Designing a nanobody against ComFB

Our target was the competence protein ComFB from Clostridiaceae, or possibly one domain of it. The site was a mostly helical surface, where charged side chains lay among hydrophobic ones.

Target sequence: MTLYNFMETEAKYHLKEVLNKYPTACKCEECKNDILAIALNNLPPKYISRSIGEVSSKLKSQLEGQFPADILRELTKATEIVIRNPRHK

Starting nanobody: QVQLVESGGGLVQAGGSLRLSCAASGFTSSITSWWWYRQAPGKEREWVAAIDSGSGASWYADSVKGRFTISRDNAKNTVYLQMNSLKPEDTAVYYCNVLVSRGYYDFQDYWGQGTQVTVSA

Predicted complex (target, then binder):
Amino acid sequence: MTLYNFMETEAKYHLKEVLNKYPTACKCEECKNDILAIALNNLPPKYISRSIGEVSSKLKSQLEGQFPADILRELTKATEIVIRNPRHK
Amino acid sequence: QVQLVESGGGLVQAGGSLRLSCAASGFTSSITSWWWYRQAPGKEREWVAAIDSGSGASWYADSVKGRFTISRDNAKNTVYLQMNSLKPEDTAVYYCNVLVSRGYYDFQDYWGQGTQVTVSA
């Protein structure tokens, strides 16, 4: 099955870079999943039924300029929320 | 009461440089991050760069990476965009945007009025 949410793929791809710039953030899988859940629930999904290499150049071009910013914005907000509500005491 | 004032735009030849500034005033809540966007005539607004107020971490759109540098001066409540190696395709109105945290889950953004940058061939 080749159905996936492009926004989820992109958020996961960018999460490591975002977290590396927050030295006090916990980087465990549970905290990463908390951050992703918050961010993705605030991003409109983009389901794709084929590999990203098969997506038209036009769709890809339209999404790249907005996806990085929207995804970055929601990842930074989610990271701040999780930092303020750590699951590790 | 809340104001964002961009400055530093203008006309420059390709290969030249400009430095944009955006000064914030009237904010009673914490500015968490500063964002630059641009909009060329007939096109949708696109993101350019962002900087986190606290950590100073910065991010850039692929189209400007290596040419533009975002920085901030928290003491002056000001963000800067140093634009080097300018190209005609960088011609746009540049907008400052700030993200403000007003509570645990309460984020609000504010926009400046924009400053025109024109890069001639």
């Amino acid at each position: 099955m080749t159905l996936y949410n492009f926004m989820e793929t992109e958020a996961k791809y960018h999460l490591k870079e975002v977290l590396n710039k927050y030295p006090t953030a916990c980087k465990c899988e549970e905290c990463k999943n908390d951050i992703l859940a918050i961010a993705l629930n605030n991003l409109p999904p983009k389901y794709i039924s084929r590999s990203i290499g098969e997506v038209s150049s036009k769709l890809k071009s339209q999404l790249e300029g907005q996806f990085p910013a929207d995804i970055l914005r929601e990842l930074t907000k989610a990271t701040e929320i999780v930092i303020r509500n750590p699951r590790h005491k | 009461q809340v104001q964002l004032v961009e400055s530093g735009g203008g006309l420059v030849q390709a290969g030249g440089s400009l430095r944009l500034s955006c000064a914030a005033s009237g904010f009673t809540s914490s500015i968490t991050s500063w964002w630059w966007y641009r909009q060329a005539p007939g096109k949708e607004r696109e993101w350019v760069a962002a900087i986190d107020s606290g950590s100073g971490a910065s991010w850039y759109a692929d189209s400007v990476k290596g040419r533009f540098t975002i920085s901030r001066d928290n003491a002056k409540n000001t963000v800067y965009l140093q634009m080097n190696s300018l190209k005609p395709e960088d011609t746009a109105v540049y907008y400052c945007n700030v993200l403000v945290s007003r509570g645990y889950y309460d984020f609000q953004d504010y926009w400046g009025q924009g400053t025109q940058v024109t890069v001639s061939a």

Numbering runs sequentially along each chain, with no antibody scheme, and edited residues always belong to the binder. All the structures and binding effects here came from computer prediction, and none from laboratory measurement.

We began with T32→R in CDR1 and Y104→Q in CDR3, which were predicted to be very detrimental to binding. T32 had rested against target E80, and Y104 had hydrogen-bonded to target N85. The variant could not be placed reliably, so its contacts offered no explanation.

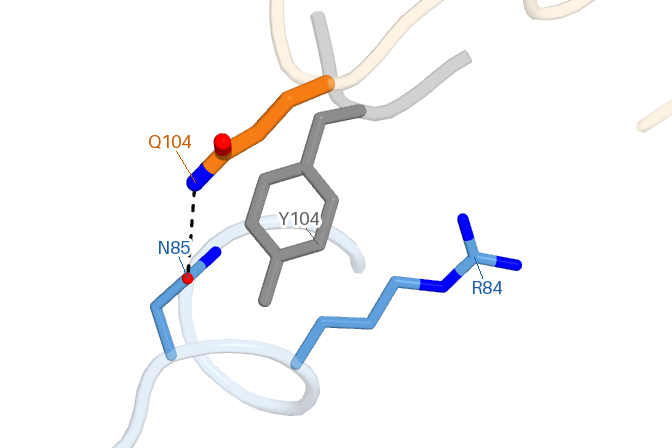
Y104→Q near target R84 and N85, with the old side chain gray, the new one orange and target residues blue. Throughout, dashed lines are the polar contacts of just the one model drawn; the discussion ignores those that don't recur across predictions.

Next came S55→E in CDR2 with Y105→V and F107→P in CDR3, and the model suggested much looser binding. S55 had only grazed target K21, but both rings had leaned on target I81, and F107 also on target K77. No dependable pose emerged, though losing that aromatic cover may have mattered.

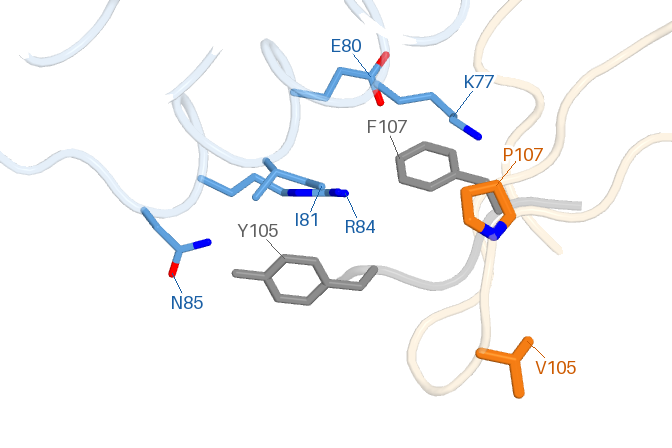
F107→P and Y105→V, overlaid on the earlier pose, near target K77, I81 and N85.

Pairing T32→R with S58→A in CDR2 weakened predicted binding. S58 had bonded to target K21 through its backbone, which alanine could also do, and arginine might have suited target E80. With the pose uncertain, the loss went unexplained.

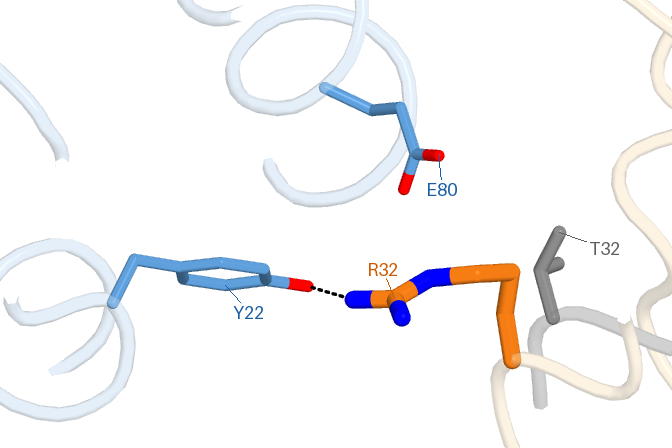
T32→R near target Y22 and E80.

With S101→I and Y104→I in CDR3, the nanobody looked a far weaker binder in the model. The old residues had lain by target R84 and N85, respectively. Isoleucine side chains cannot hydrogen-bond to such polar neighbors, a possible cause, although the new placement was unreliable.

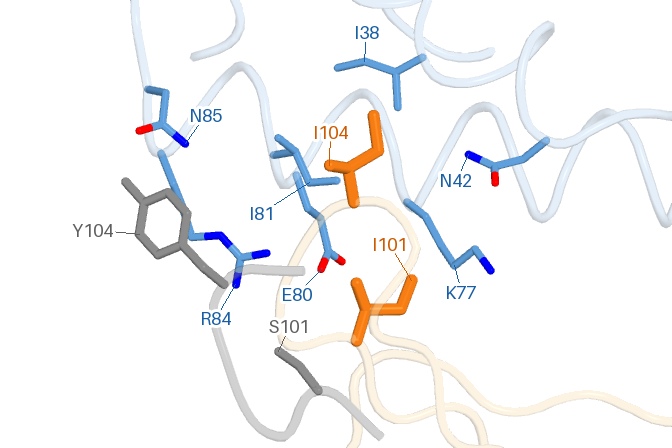
Y104→I and S101→I, overlaid on the earlier pose, near target I81, R84 and N85.

According to the prediction, A57→Y and W59→I in CDR2 made the binder much worse at holding the target. Both old residues had met target K21, and W59 also reached target L72. No pose was convincing, but crowding at 57 or lost surface at 59 could have been responsible.

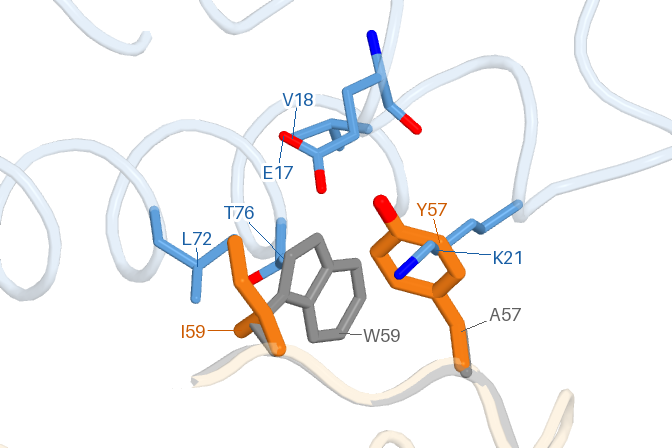
W59→I and A57→Y, overlaid on the earlier pose, near target K21 and L72.

The aromatic swaps Y104→F, Y105→F and F107→Y were computed to be detrimental. These rings had covered target K77, I81 and N85, and phenylalanine at 104 lacked a hydroxyl to offer the asparagine. The model settled on no clear arrangement, and the starting nanobody remained the best design so far.

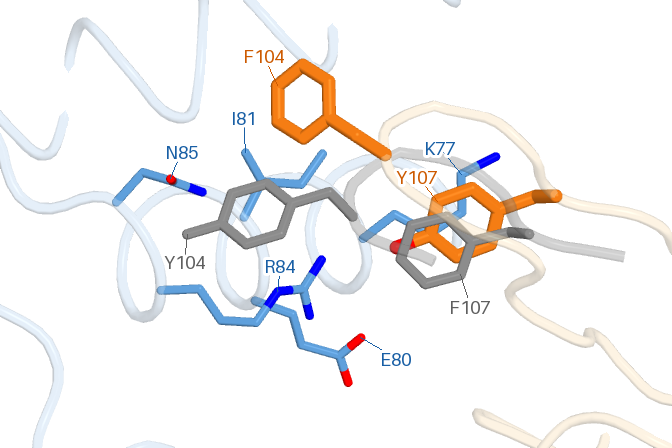
F107→Y and Y104→F near target K77, I81 and N85.

For D52→L in CDR2 with Y105→L, the modeled complex suggested tighter binding. D52 had hydrogen-bonded to target Y22, but held its negative charge near target E80. Leucine removed that pairing of like charges and nestled against target Y22 and T76, plausibly a better fit. L105 still met target I81, and binder W59 gained a hydrogen bond to target E17. Both edits were carried forward.

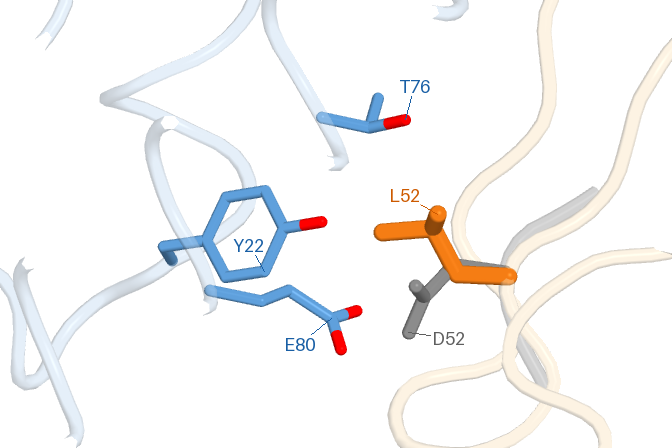
D52→L near target Y22, T76 and E80.

S55→T, Y104→Q and Q108→E then strengthened predicted binding. T55 only brushed target K21 and P23, Q104 touched target I81 and N85 more lightly than tyrosine had, and CDR3 position 108 made no lasting contact either way. The benefit may have been indirect: binder S101 gained a hydrogen bond to target R84 and W59 settled against target E17, although L105 eased off target I81. All three edits were kept, including Y104→Q, which had earlier been part of a losing pair.

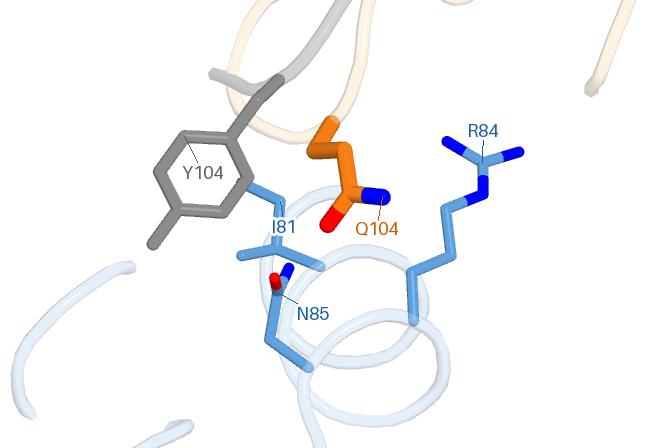
Y104→Q near target I81, R84 and N85.

Modeled with L52→F and L105→D, the design seemed a far weaker binder. Phenylalanine lay against target T76 instead of Y22, while aspartate pressed on target I81, which leucine had only skimmed. An oversized ring or a charge against a hydrophobic surface could each have been costly.

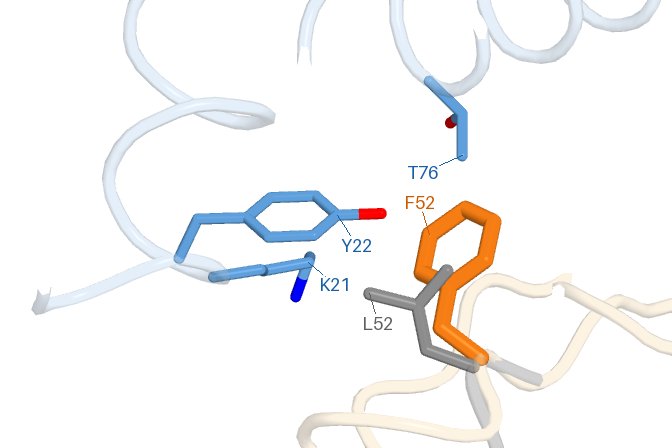
L52→F near target K21, Y22 and T76.

W35→L in CDR1 with W59→V left the binder much worse at holding the target, the prediction said. W35 had covered target L72 and R73, while W59 had spanned target E17, V18, K21, L72 and T76. The new pose was unresolved, but smaller side chains presumably could not replace those broad rings.

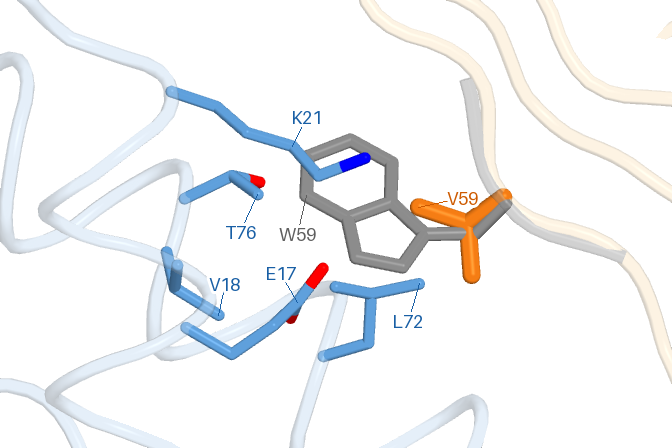
W59→V, overlaid on the earlier pose, near target E17, V18, K21, L72 and T76.

In CDR3, G103→R and F107→L were predicted to be detrimental. Glycine had grazed target R84, whereas arginine found no stable partner. L107 kept the contacts with target K77 and I81, and binder Q104 and L105 closed on target N85. However, W59 lost its packing with target E17 and V18, perhaps outweighing those gains.

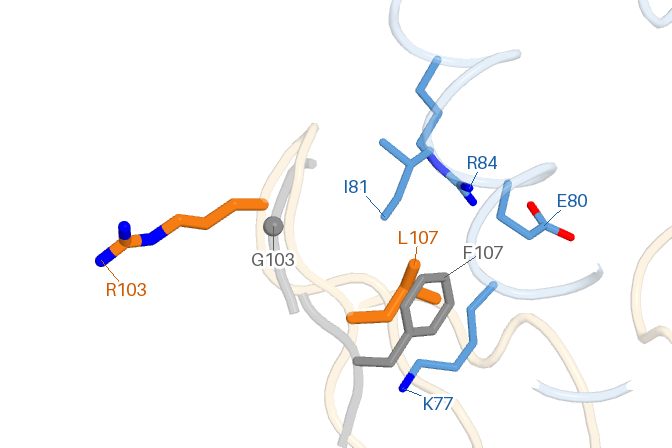
F107→L and G103→R near target K77, I81 and R84.

With A57→I and F107→N, the model pointed to much looser binding. Alanine had sat against target K21, and phenylalanine across target K77 and I81. There was no trustworthy pose, though added bulk at 57 or a small polar group facing isoleucine might have fitted poorly.

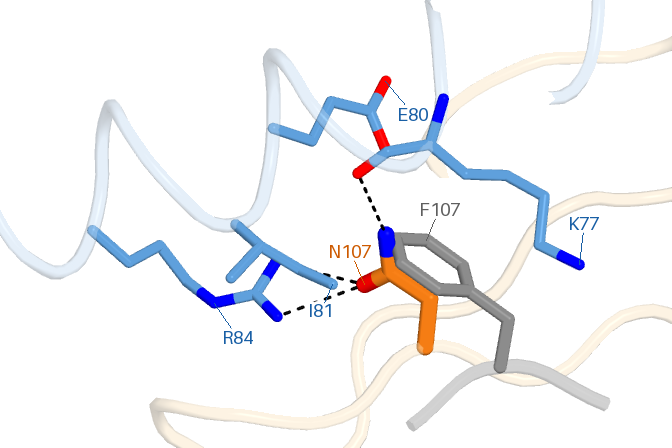
F107→N near target K77 and I81.

W35→F with L105→G sharply weakened computed binding, again without a reliable placement. Phenylalanine offered less surface to target L72 and R73 than tryptophan. L105 had only lightly touched target I81 and N85, but glycine could also have made the loop more flexible.

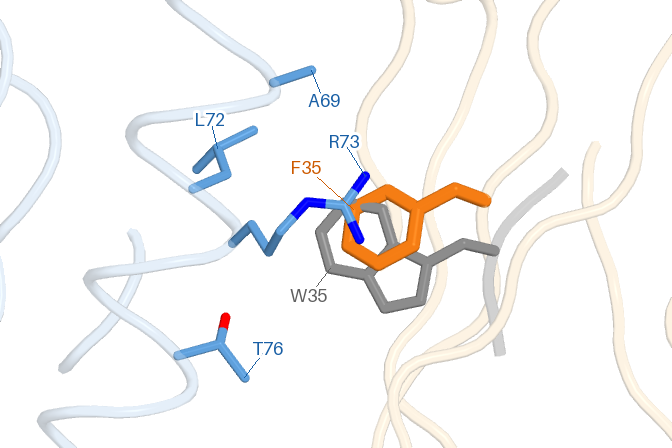
W35→F near target L72 and R73.

After the reversions T55→S and L105→Y, the modeled variant seemed about the same as a binder. Serine still brushed target K21, and tyrosine sat more fully on target I81 and N85, while binder W59 lost packing with target E17. These shifts may have offset each other, and we stayed with T55 and L105.

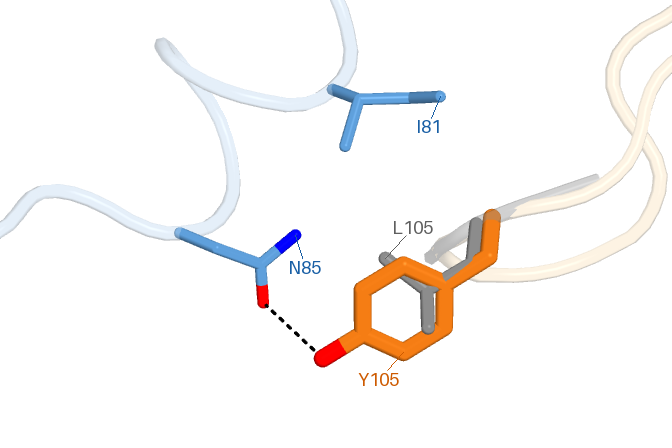
L105→Y near target I81 and N85.

The prediction had N97→M and L99→I in CDR3 making the binder worse at holding the target. Isoleucine preserved the contacts with target R73 and K77, but methionine gave up the hydrogen bond to R73, and binder D109 lost its salt bridge to that arginine. A new bond to it from binder Y37, with small gains elsewhere, apparently did not compensate.

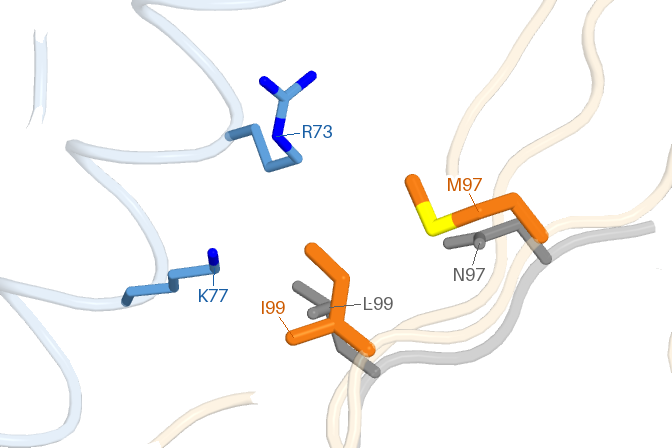
L99→I and N97→M near target R73 and K77.

T32→R with A57→G was predicted to be beneficial. Threonine had hardly reached target E80, whereas arginine lay against it and formed a salt bridge, despite the nearby positive charge of target R84. Glycine drew back from target K21, binder T55 bonded to that lysine's backbone, and L52 regained target T76. Both edits joined the best design so far. T32→R had twice been in losing variants, so its value probably depended on the surrounding residues.

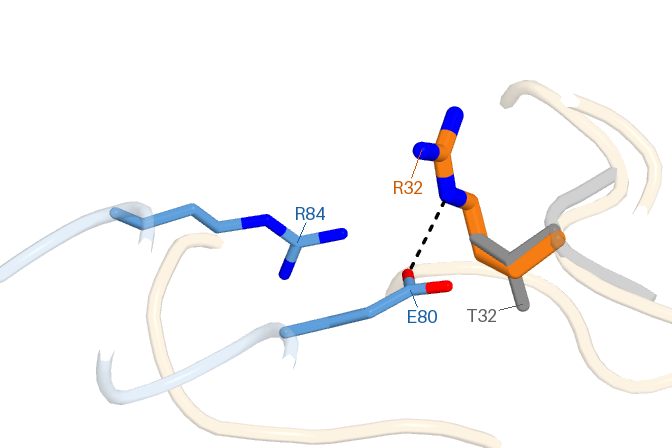
T32→R near target E80 and R84.

For L52→F, W59→K and L99→F, the model suggested far looser binding and gave no secure pose. The leucines had fitted against target Y22, T76, R73 and K77, where rings may have been too large. Lysine also replaced tryptophan's broad surface with a positive charge beside target K21.

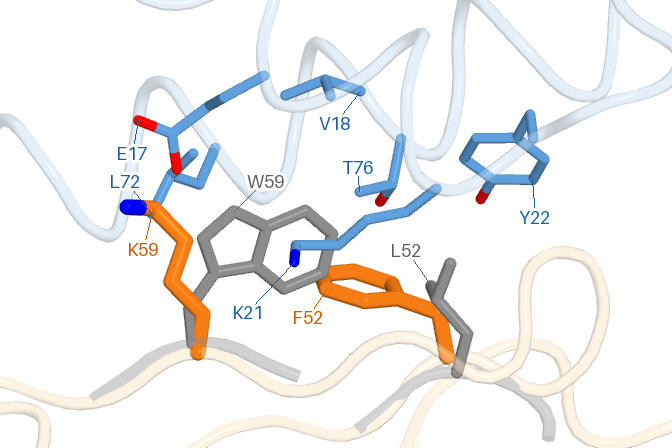
W59→K and L52→F, overlaid on the earlier pose, near target E17, K21, Y22 and T76.

The reversions R32→T, L52→D and G57→A greatly weakened predicted binding. The salt bridge to target E80 vanished, and aspartate again brought a like charge near it. D52 recovered its bond to target Y22 and A57 its contact with target K21, but binder T55 and W59 lost their hydrogen bonds. This supported the three displaced residues as a group.

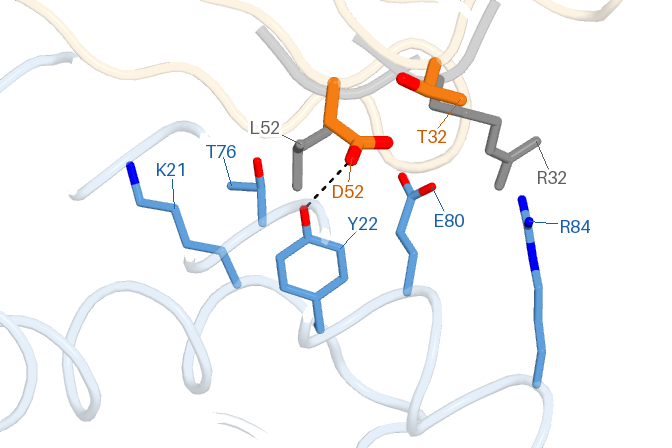
L52→D and R32→T near target Y22, T76 and E80.

With R32→T, S58→T and L99→Y, the modeled binder appeared weaker. T58 kept the backbone bond to target K21, but T32 could not bridge to target E80. Tyrosine hydrogen-bonded to target R73, while binder N97 and D109 lost their links to it, seemingly a poor trade.

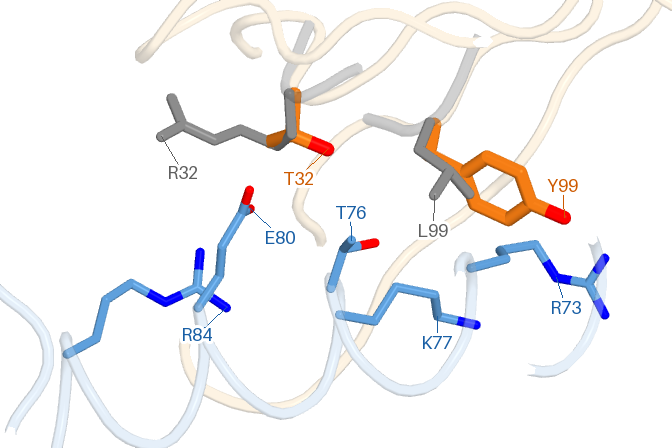
L99→Y and R32→T near target R73, K77 and E80.

The best design overall therefore came from the step that added R32 and G57, and it also carried D52→L, S55→T, Y104→Q, Y105→L and Q108→E. It was predicted to bind far better than the start, with a confidently modeled interface.

Final nanobody: QVQLVESGGGLVQAGGSLRLSCAASGFTSSIRSWWWYRQAPGKEREWVAAILSGTGGSWYADSVKGRFTISRDNAKNTVYLQMNSLKPEDTAVYYCNVLVSRGQLDFEDYWGQGTQVTVSA

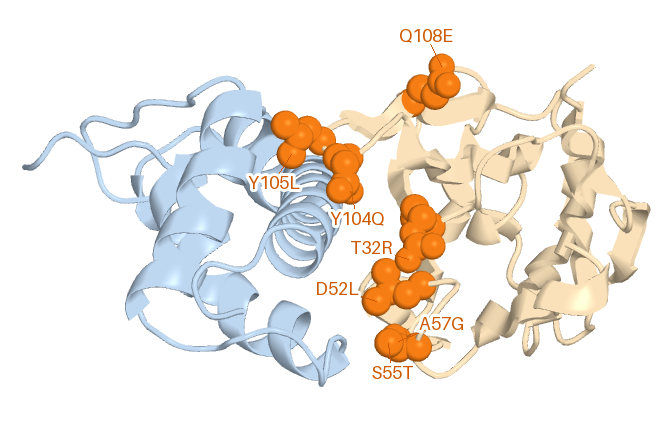
The whole final complex, with the target pale blue, the binder pale orange and side chains that differ from the start as orange spheres.

So what did this target want? Every step combined edits, so the lessons for single positions are inferences. The predictions favored a hydrophobic center, with binder W35, W47 and W59 around target L72, L52 against target Y22 and T76, L99 along target R73 and K77, and F107 over target K77 and I81. Around it they favored polar partners: binder R32 for target E80, N97 and D109 for target R73, S101 and the Q104 backbone for target R84, T55 and the S58 backbone for target K21, and the W59 ring nitrogen for target E17.

They also favored a small residue at binder position 57, and accepted leucine or tyrosine at 105. They argued against shrinking W35 or W59, replacing F107, putting an acid or a bulky ring at 52, and disturbing the polar network around target R73.